Designing a minibinder against a 3'-5' exonuclease

The binder covers a patch of β-strands and neighboring loops on a 3'-5' exonuclease, of which the sequence here may be a single domain. It is a 91-residue minibinder and meets this surface mainly through its first two helices. All structures and binding effects described are model predictions, not experimental findings.

Target sequence: MGSDEGKVMKIIKAIWVDAETVGDCNWQDFGEIKEMAKRNPPIMQTVGFVLYESESHISVVDSIGEEDCGHLTKIPKSMIKEMVELV

Starting binder: MSEVGRSILREMNSGADRFAETLARLGIPFTDELVEALRQQIRQNLIEAFRRANGGEPPDEDSPEFQEILDLAQRRLDALARENRERRAAS

Predicted complex (target, then binder):
């Protein structure tokens, strides 16, 4: 059961809900934070090359070079609202 | 355009260039569906970039600066797609 290198790379678009952290390391105004807390988490749209997929998550990158790659995004499948394969 | 806006645009265009380079390396064409999906991702990336530059507050997507950066980034994507199609037709 060796690894399966050489499989065709898929490109997906995922519409998903991401966690949001608001503020920096300073104290935040409590009134403003209570209003921000009511806001829904952000809805993200991610297009990327699928590097890995499990039953629980899909990992994508935005670029692939010979020995390196771009930004890695791990998307929990439970947070995906819509996903389509673009190629 | 502000200096922050110019920096955001440069980073977004660099990302588009790297995506296009990856497609070329893997032999994957710029389909119309992919281009449309990427146009939408450009908008989301711009929103996030401005949010980070503005302390977490969402940008005014109707502002002239937002719209100008969005248009320029999407025009870059369109040019990359056209170049890809021209190279594939010439091969």
């Amino acid at each position: 059961m060796g690894s399966d290198e050489g499989k065709v790379m898929k490109i997906i678009k995922a519409i998903w809900v991401d966690a949001e952290t608001v503020g920096d390391c300073n104290w935040q105004d409590f009134g403003e934070i209570k209003e921000m807390a009511k806001r829904n988490p952000p809805i993200m749209q991610t297009v990327g090359f699928v590097l890995y997929e499990s039953e629980s998550h899909i990992s994508v990158v935005d670029s692939i070079g010979e020995e390196d790659c771009g930004h890695l995004t791990k998307i929990p499948k439970s947070m995906i609202k819509e996903m389509v394969e673009l190629v | 355009m502000s200096e922050v806006g110019r920096s955001i645009l440069r980073e977004m265009n660099s990302g588009a260039d790297r995506f296009a380079e990856t497609l070329a390396r893997l032999g994957i064409p710029f389909t119309d569906e992919l281009v449309e999906a990427l146009r939408q991702q450009i908008r989301q990336n711009l929103i996030e970039a401005f949010r980070r530059a503005n302390g977490g507050e969402p940008p005014d997507e109707d502002s002239p600066e937002f719209q100008e950066i969005l248009d320029l980034a999407q025009r870059r994507l369109d040019a990359l797609a056209r170049e890809n199609r021209e190279r594939r037709a010439a091969s």

Substitutions are always in the binder. Each variant is compared with the parent sequence, the best design up to that point.

Binder L23, in helix 1, rests on target F49, while E57, in a loop, grazes target M36 and R39. Does L23N+E57K make a better or a worse binder? A worse one, by prediction. N23 only brushes target I11 and F49, binder L26 loses F49, and K57 grazes target R39. A polar amide probably covers the aromatic ring less well than leucine.

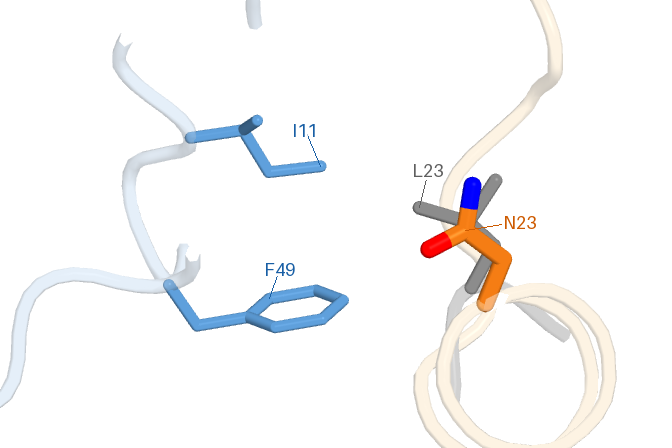
L23N near target I11 and F49, with the old side chain gray, the new one orange and target residues blue. These views use one predicted model apiece and draw its polar contacts as dashes; the discussion ignores those that don't recur across predictions.

Binder R18 grazes target S63, T22 contacts target F49 and hydrogen-bonds to the I64 backbone, L26 lies on target M9 and F49, and A37 meets target L86. Does R18Q+T22D+L26I+A37L compromise binding? Yes, severely in the model, which finds no convincing complex. A charge beside F49 or added bulk at 37 could be responsible.

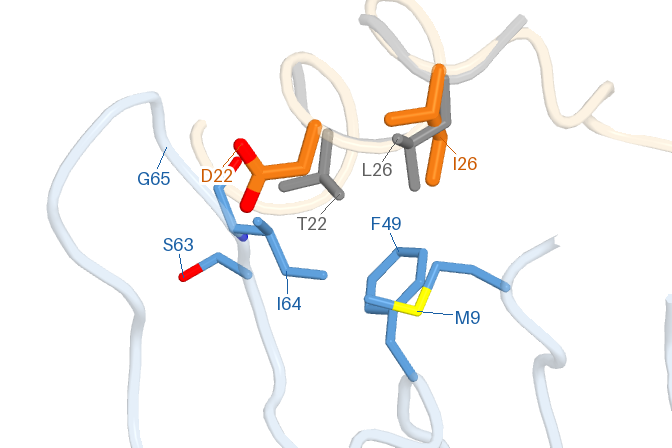
L26I and T22D laid onto the parent's pose, near target M9, F49 and I64.

How would binding shift with T22L+A37F, which replaces the threonine bonded to target I64 and the helix 2 alanine against target L86? It would likely weaken greatly, and no reliable pose emerges. Leucine has no hydroxyl to offer, and phenylalanine may be too large for the alanine's space.

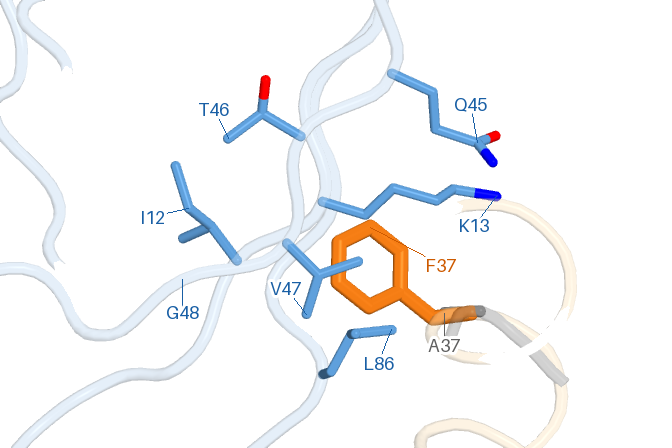
A37F laid onto the parent's pose, near target K13, V47 and L86.

Does L23H+A37S, at the contacts with target F49 and L86 respectively, help or harm? It is predicted to do great harm, leaving the binder's placement uncertain. Both substitutions put polar groups against hydrophobic side chains, a plausible cost.

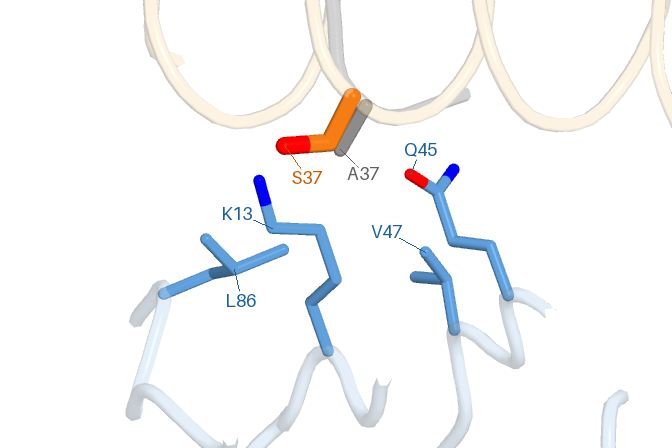
A37S near target K13, V47 and L86.

Binder L23 leans on target F49, and L38, in helix 2, on target V47. Is the binder better or worse with L23F+L38R? Far worse in the model, with no dependable pose. The larger ring at 23 may fit poorly, though the pair's effects cannot be separated.

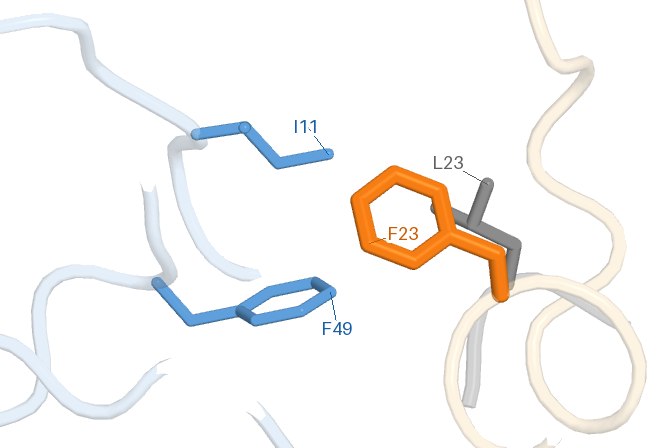
L23F near target I11 and F49.

Binder T22 touches target F49 and bonds to the I64 backbone, while Q41, in helix 2, lies on target V47 and bonds to its backbone. Does T22S+Q41E compromise binding? It doesn't; predicted binding is much stronger, and this becomes the parent sequence. Both hydrogen bonds persist, while S22 adds contact with target S63 and E41 with target T46. The pair may let the helices settle more snugly, but neither substitution can be credited alone.

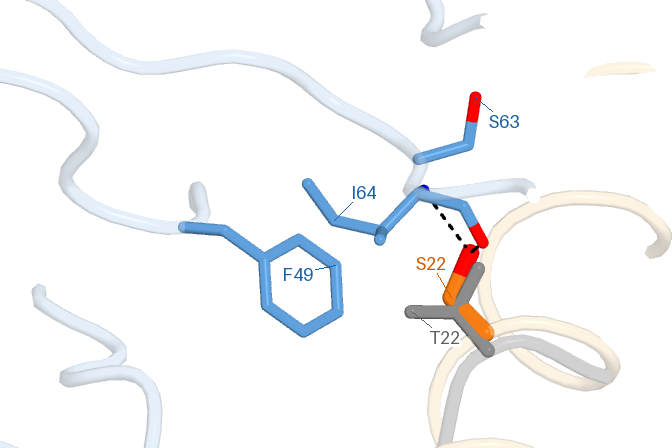
T22S near target F49, S63 and I64.

Binder E11 has no lasting target contact, R18 grazes target D62 and S63, S22 bonds to target I64, and L38 rests on target V47. How would binding shift with E11L+R18L+S22D+L38R? It would probably weaken sharply, as no credible complex forms. Aspartate at 22 is again a suspect, since it cannot donate a hydrogen bond as a hydroxyl does.

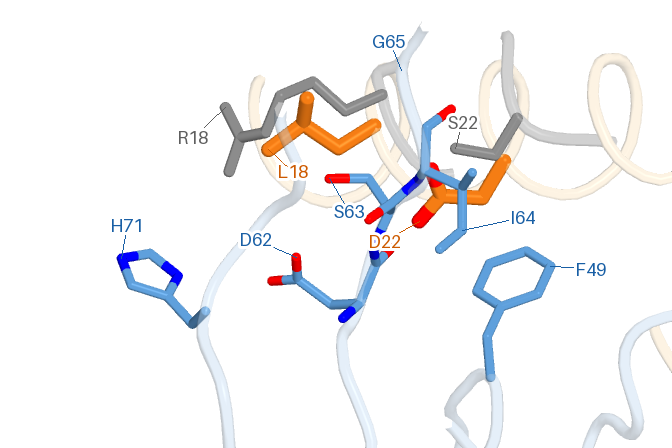
S22D and R18L laid onto the parent's pose, near target F49, D62, S63 and I64.

In helix 1, R25 bonds to the target's I64 backbone and lies along G65 and E66, while L26 covers target M9, F49 and I64. Does R25E+L26I help or harm? It harms predicted binding greatly. E25 loses steady contact with the target, and I26 keeps only F49. Glutamate likely suits the acidic loop poorly, and isoleucine's different branching may shorten its reach.

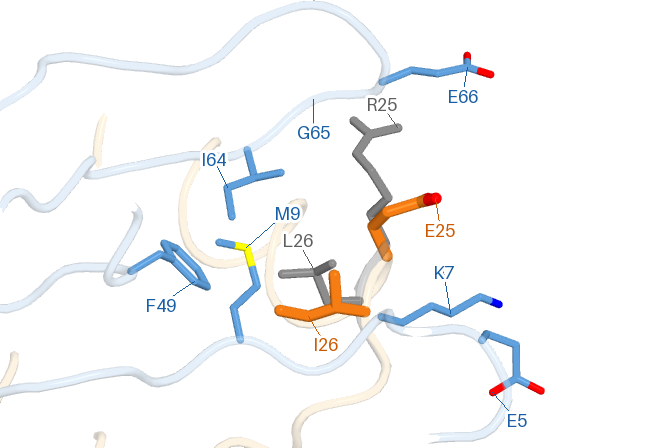
L26I and R25E near target M9, F49, I64 and E66.

Binder S22 and L26 share target F49 and I64, E41 bonds to target V47, and R51, in helix 2, grazes target E20. Does S22T+L26A+E41R+R51A give a better or a worse binder? A far worse one, the model says, without a trustworthy pose. Threonine was accommodated in the starting design, so the shortened side chains or the charge reversal seem likelier causes.

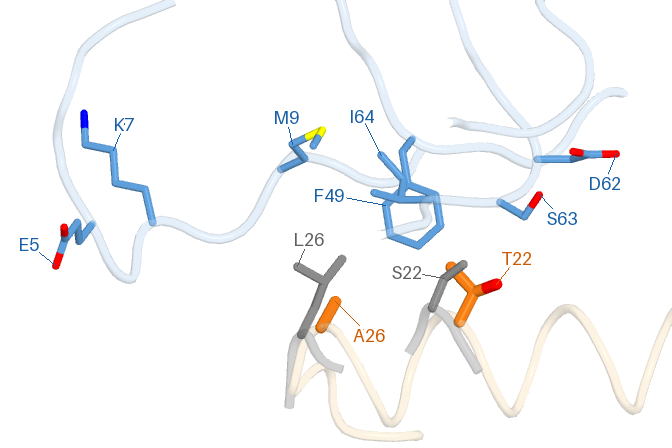
S22T and L26A near target M9, F49 and I64.

Binder I28, in the loop between the helices, sits on target I11 and V87, and R51 lightly touches target E20. Does I28M+R51E compromise binding? Yes, predicted binding weakens. M28 keeps its partners and adds target V8 and M9, but E51 loses contact, and the hydrogen bonds from binder Q40 to target K13 and binder Q44 to target I43 disappear. Repulsion from target E20 may outweigh the methionine's wider reach.

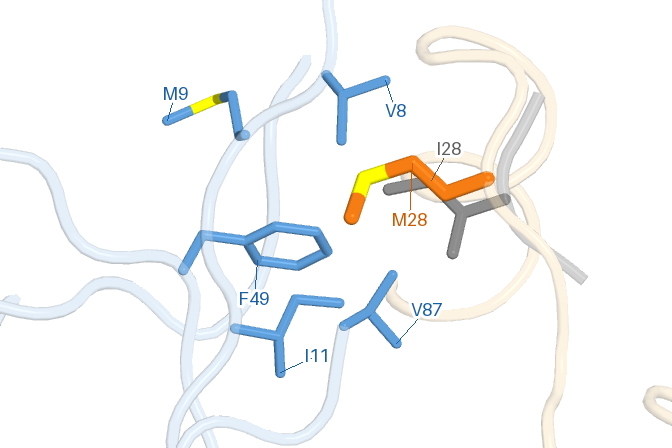
I28M near target V8, M9, I11 and V87.

Binder L34, in helix 2, skims target I11, V47 and L86, and E57 now forms a salt bridge with target R39. How would binding shift with L34I+E57R? It would probably not shift, and the parent stays. I34 rests on target L86, while R57 pairs with target E32. One salt bridge seems to stand in for the other.

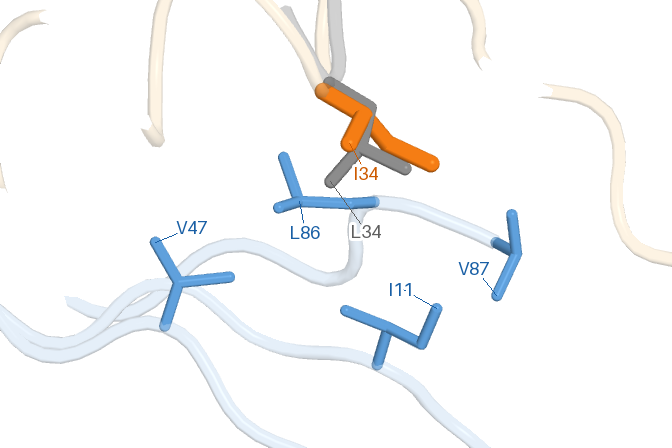
L34I near target I11, V47, L86 and V87.

Does L38R+E57D, changing the leucine on target V47 and the glutamate paired with target R39, help or harm? Neither, really, by prediction, so the parent is retained. R38 still lies on V47, probably through its hydrocarbon stem, and D57 only grazes target M36 and R39. Binder R18 gains a salt bridge to target D62, perhaps offsetting packing lost elsewhere. L38R alone is therefore unlikely to explain the earlier lost poses.

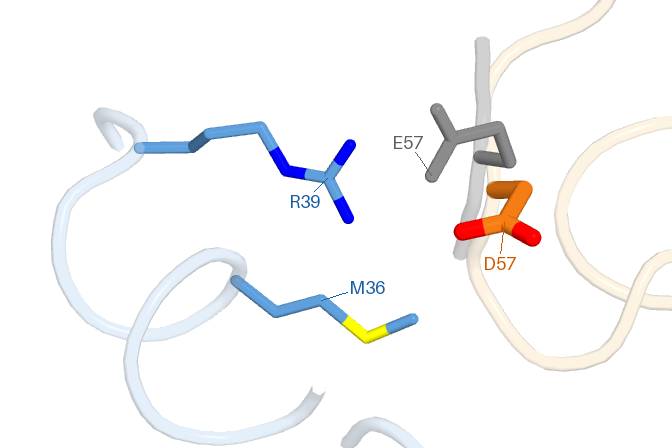
E57D near target M36 and R39.

Binder E33 rests on target L86, and L34 skims target I11, V47 and L86. Is E33S+L34F a better or a worse binder? It is predicted to be far worse, with no settled pose. Serine may be too short to cover L86, or phenylalanine too bulky beside it.

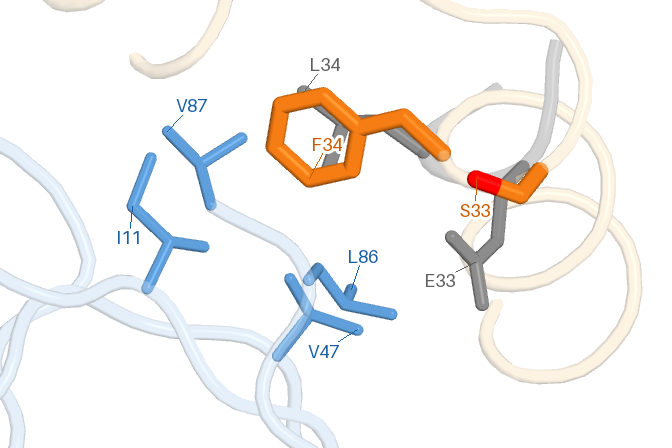
L34F and E33S near target I11, V47 and L86.

Binder R18 grazes target D62 and S63, F19 in helix 1 covers target I11, V47 and F49, E41 bonds to target V47, and the loop residue P58 brushes target R39. Does R18N+F19Y+E41Y+P58K compromise binding? Yes, heavily in the model. Y19 bonds to the target's V47 and G48 backbone but leaves I11, while Y41 keeps its packing and loses its hydrogen bond. N18 grazes target S63, and K58 has no steady partner. The new polar contacts apparently do not repay the losses.

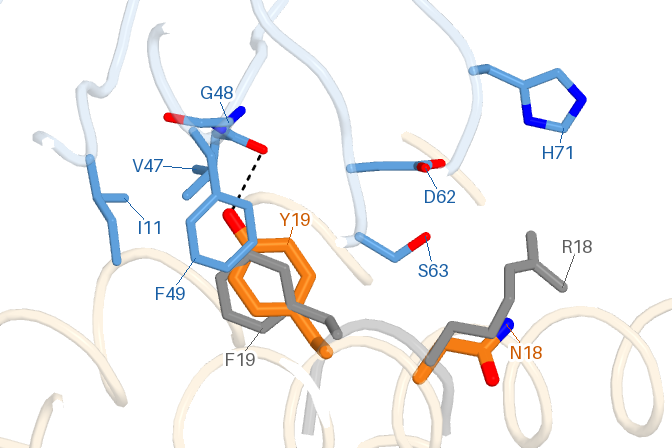
F19Y and R18N near target I11, V47, G48, F49 and D62.

Binder E33 touches target L86, Q44 bonds to the target's I43 backbone, Q44 and E48 both lie on target M44, and E57 pairs with target R39. How would binding shift with E33Q+Q44A+E48H+E57V? It would probably strengthen, and this variant becomes the parent sequence. Q33 keeps L86, A44 meets target Q45, H48 covers target P42 and M44, and V57 merely grazes R39. Binder R51 now bonds to the target's N40 backbone and rests on P42. A closer fit of helix 2 may explain the gain, which belongs to the set as a whole.

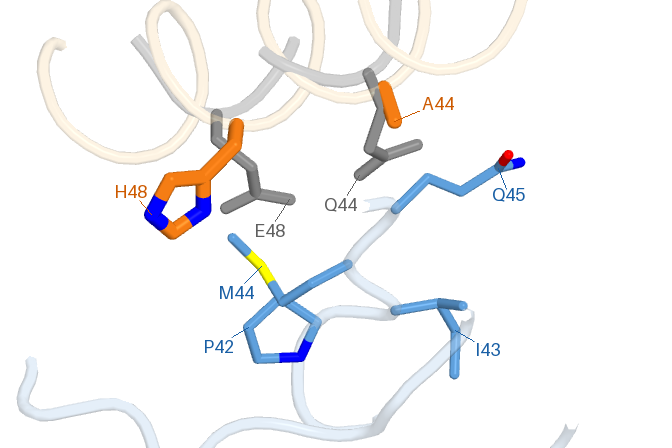
Q44A and E48H near target P42, I43, M44 and Q45.

Binder L23 and L26 share target F49, A44 meets target Q45, and R51 engages target E20, N40 and P42. Does L23S+L26V+A44N+R51I help or harm? It harms, according to the model. S23 only skims target I11 and F49, V26 keeps just F49, and I51 hardly reaches target E20. N44 adds bonds to the target's I43 and Q45 backbone, seemingly too little to replace the lost packing and salt bridge.

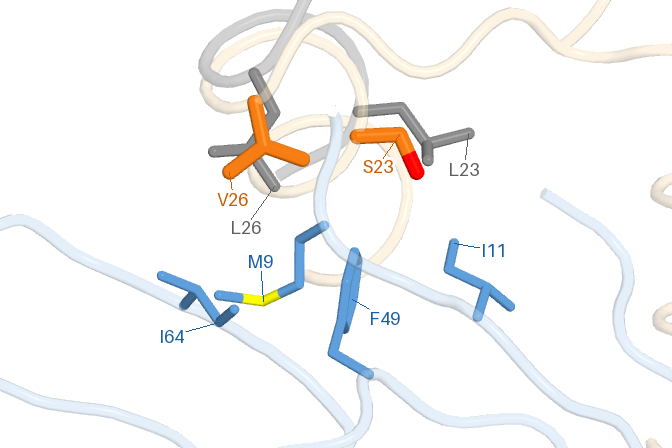
L26V and L23S near target M9, I11, F49 and I64.

Binder L23 and L26 lie on target F49, while L34 and A37 meet target L86, with A37 also touching target K13. Does L23V+L26Q+L34A+A37Y make a better or a worse binder? A far worse one is predicted, with no convincing placement. It probably thins the hydrophobic surface while crowding position 37.

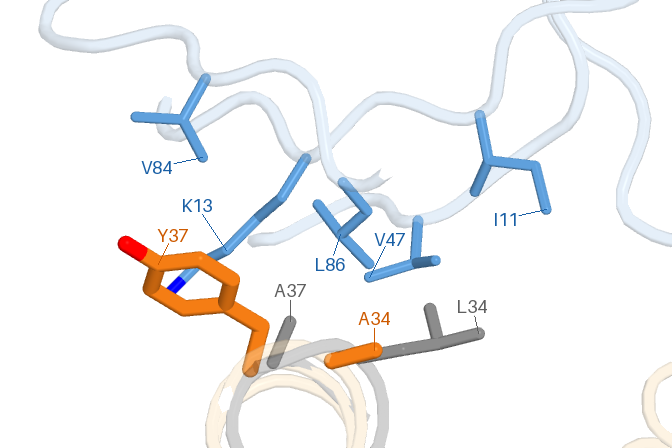
A37Y and L34A near target I11, K13, V47 and L86.

Binder F19 spans target I11, V47 and F49, and S22 touches target F49, S63 and I64. Does F19L+S22T compromise binding? Yes, it is expected to weaken it. T22 keeps the serine's contacts, hydrogen bond included, but L19 reaches only F49, and binder L26 and L34 also lose packing. Loss of the broad aromatic ring is the likelier cause.

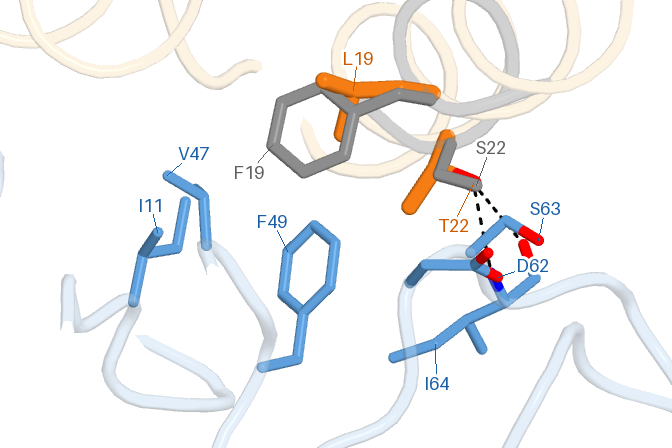
S22T and F19L near target I11, V47, F49 and I64.

The best design overall carries T22S+Q41E and E33Q+Q44A+E48H+E57V. It is predicted to bind far better than the start, with a confidently modelled interface.

Final binder: MSEVGRSILREMNSGADRFAESLARLGIPFTDQLVEALRQEIRANLIHAFRRANGGVPPDEDSPEFQEILDLAQRRLDALARENRERRAAS

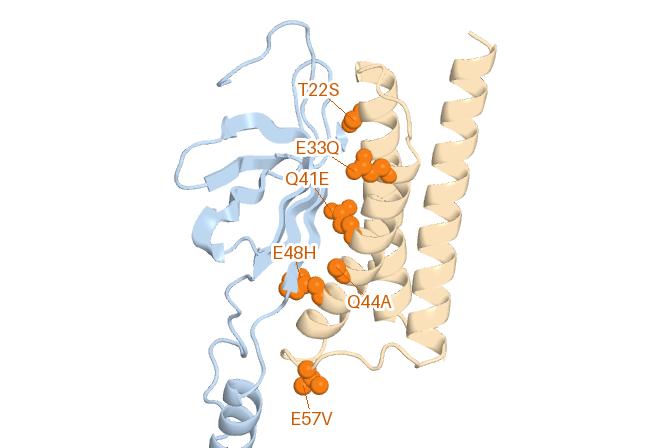
The final complex, with the target pale blue, the binder pale orange and side chains that differ from the start as orange spheres.

What does this target want from a binder? The predictions favor hydrophobic cover over target M9, I11, V47, F49 and L86, supplied by binder F19, L23, L26 and I28, leucine or isoleucine at 34, and a small alanine at 37. They also favor hydrogen bonds to the target backbone: a small hydroxyl residue at 22 and arginine at 25 for I64, and glutamate at 41 for V47. Farther along helix 2, the preferred combination has A44 against target Q45, H48 over target P42 and M44, and R51 paired with target E20. Positions 38 and 57 appear more forgiving.

The predictions argue against polar or reshaped side chains at 23 and 26, bulk at 34 or 37, and acidic residues at 22, 25 or 51. Every variant changes several positions, so these preferences are inferences, but added hydrogen bonds repeatedly fail to rescue predicted binding when hydrophobic packing is lost.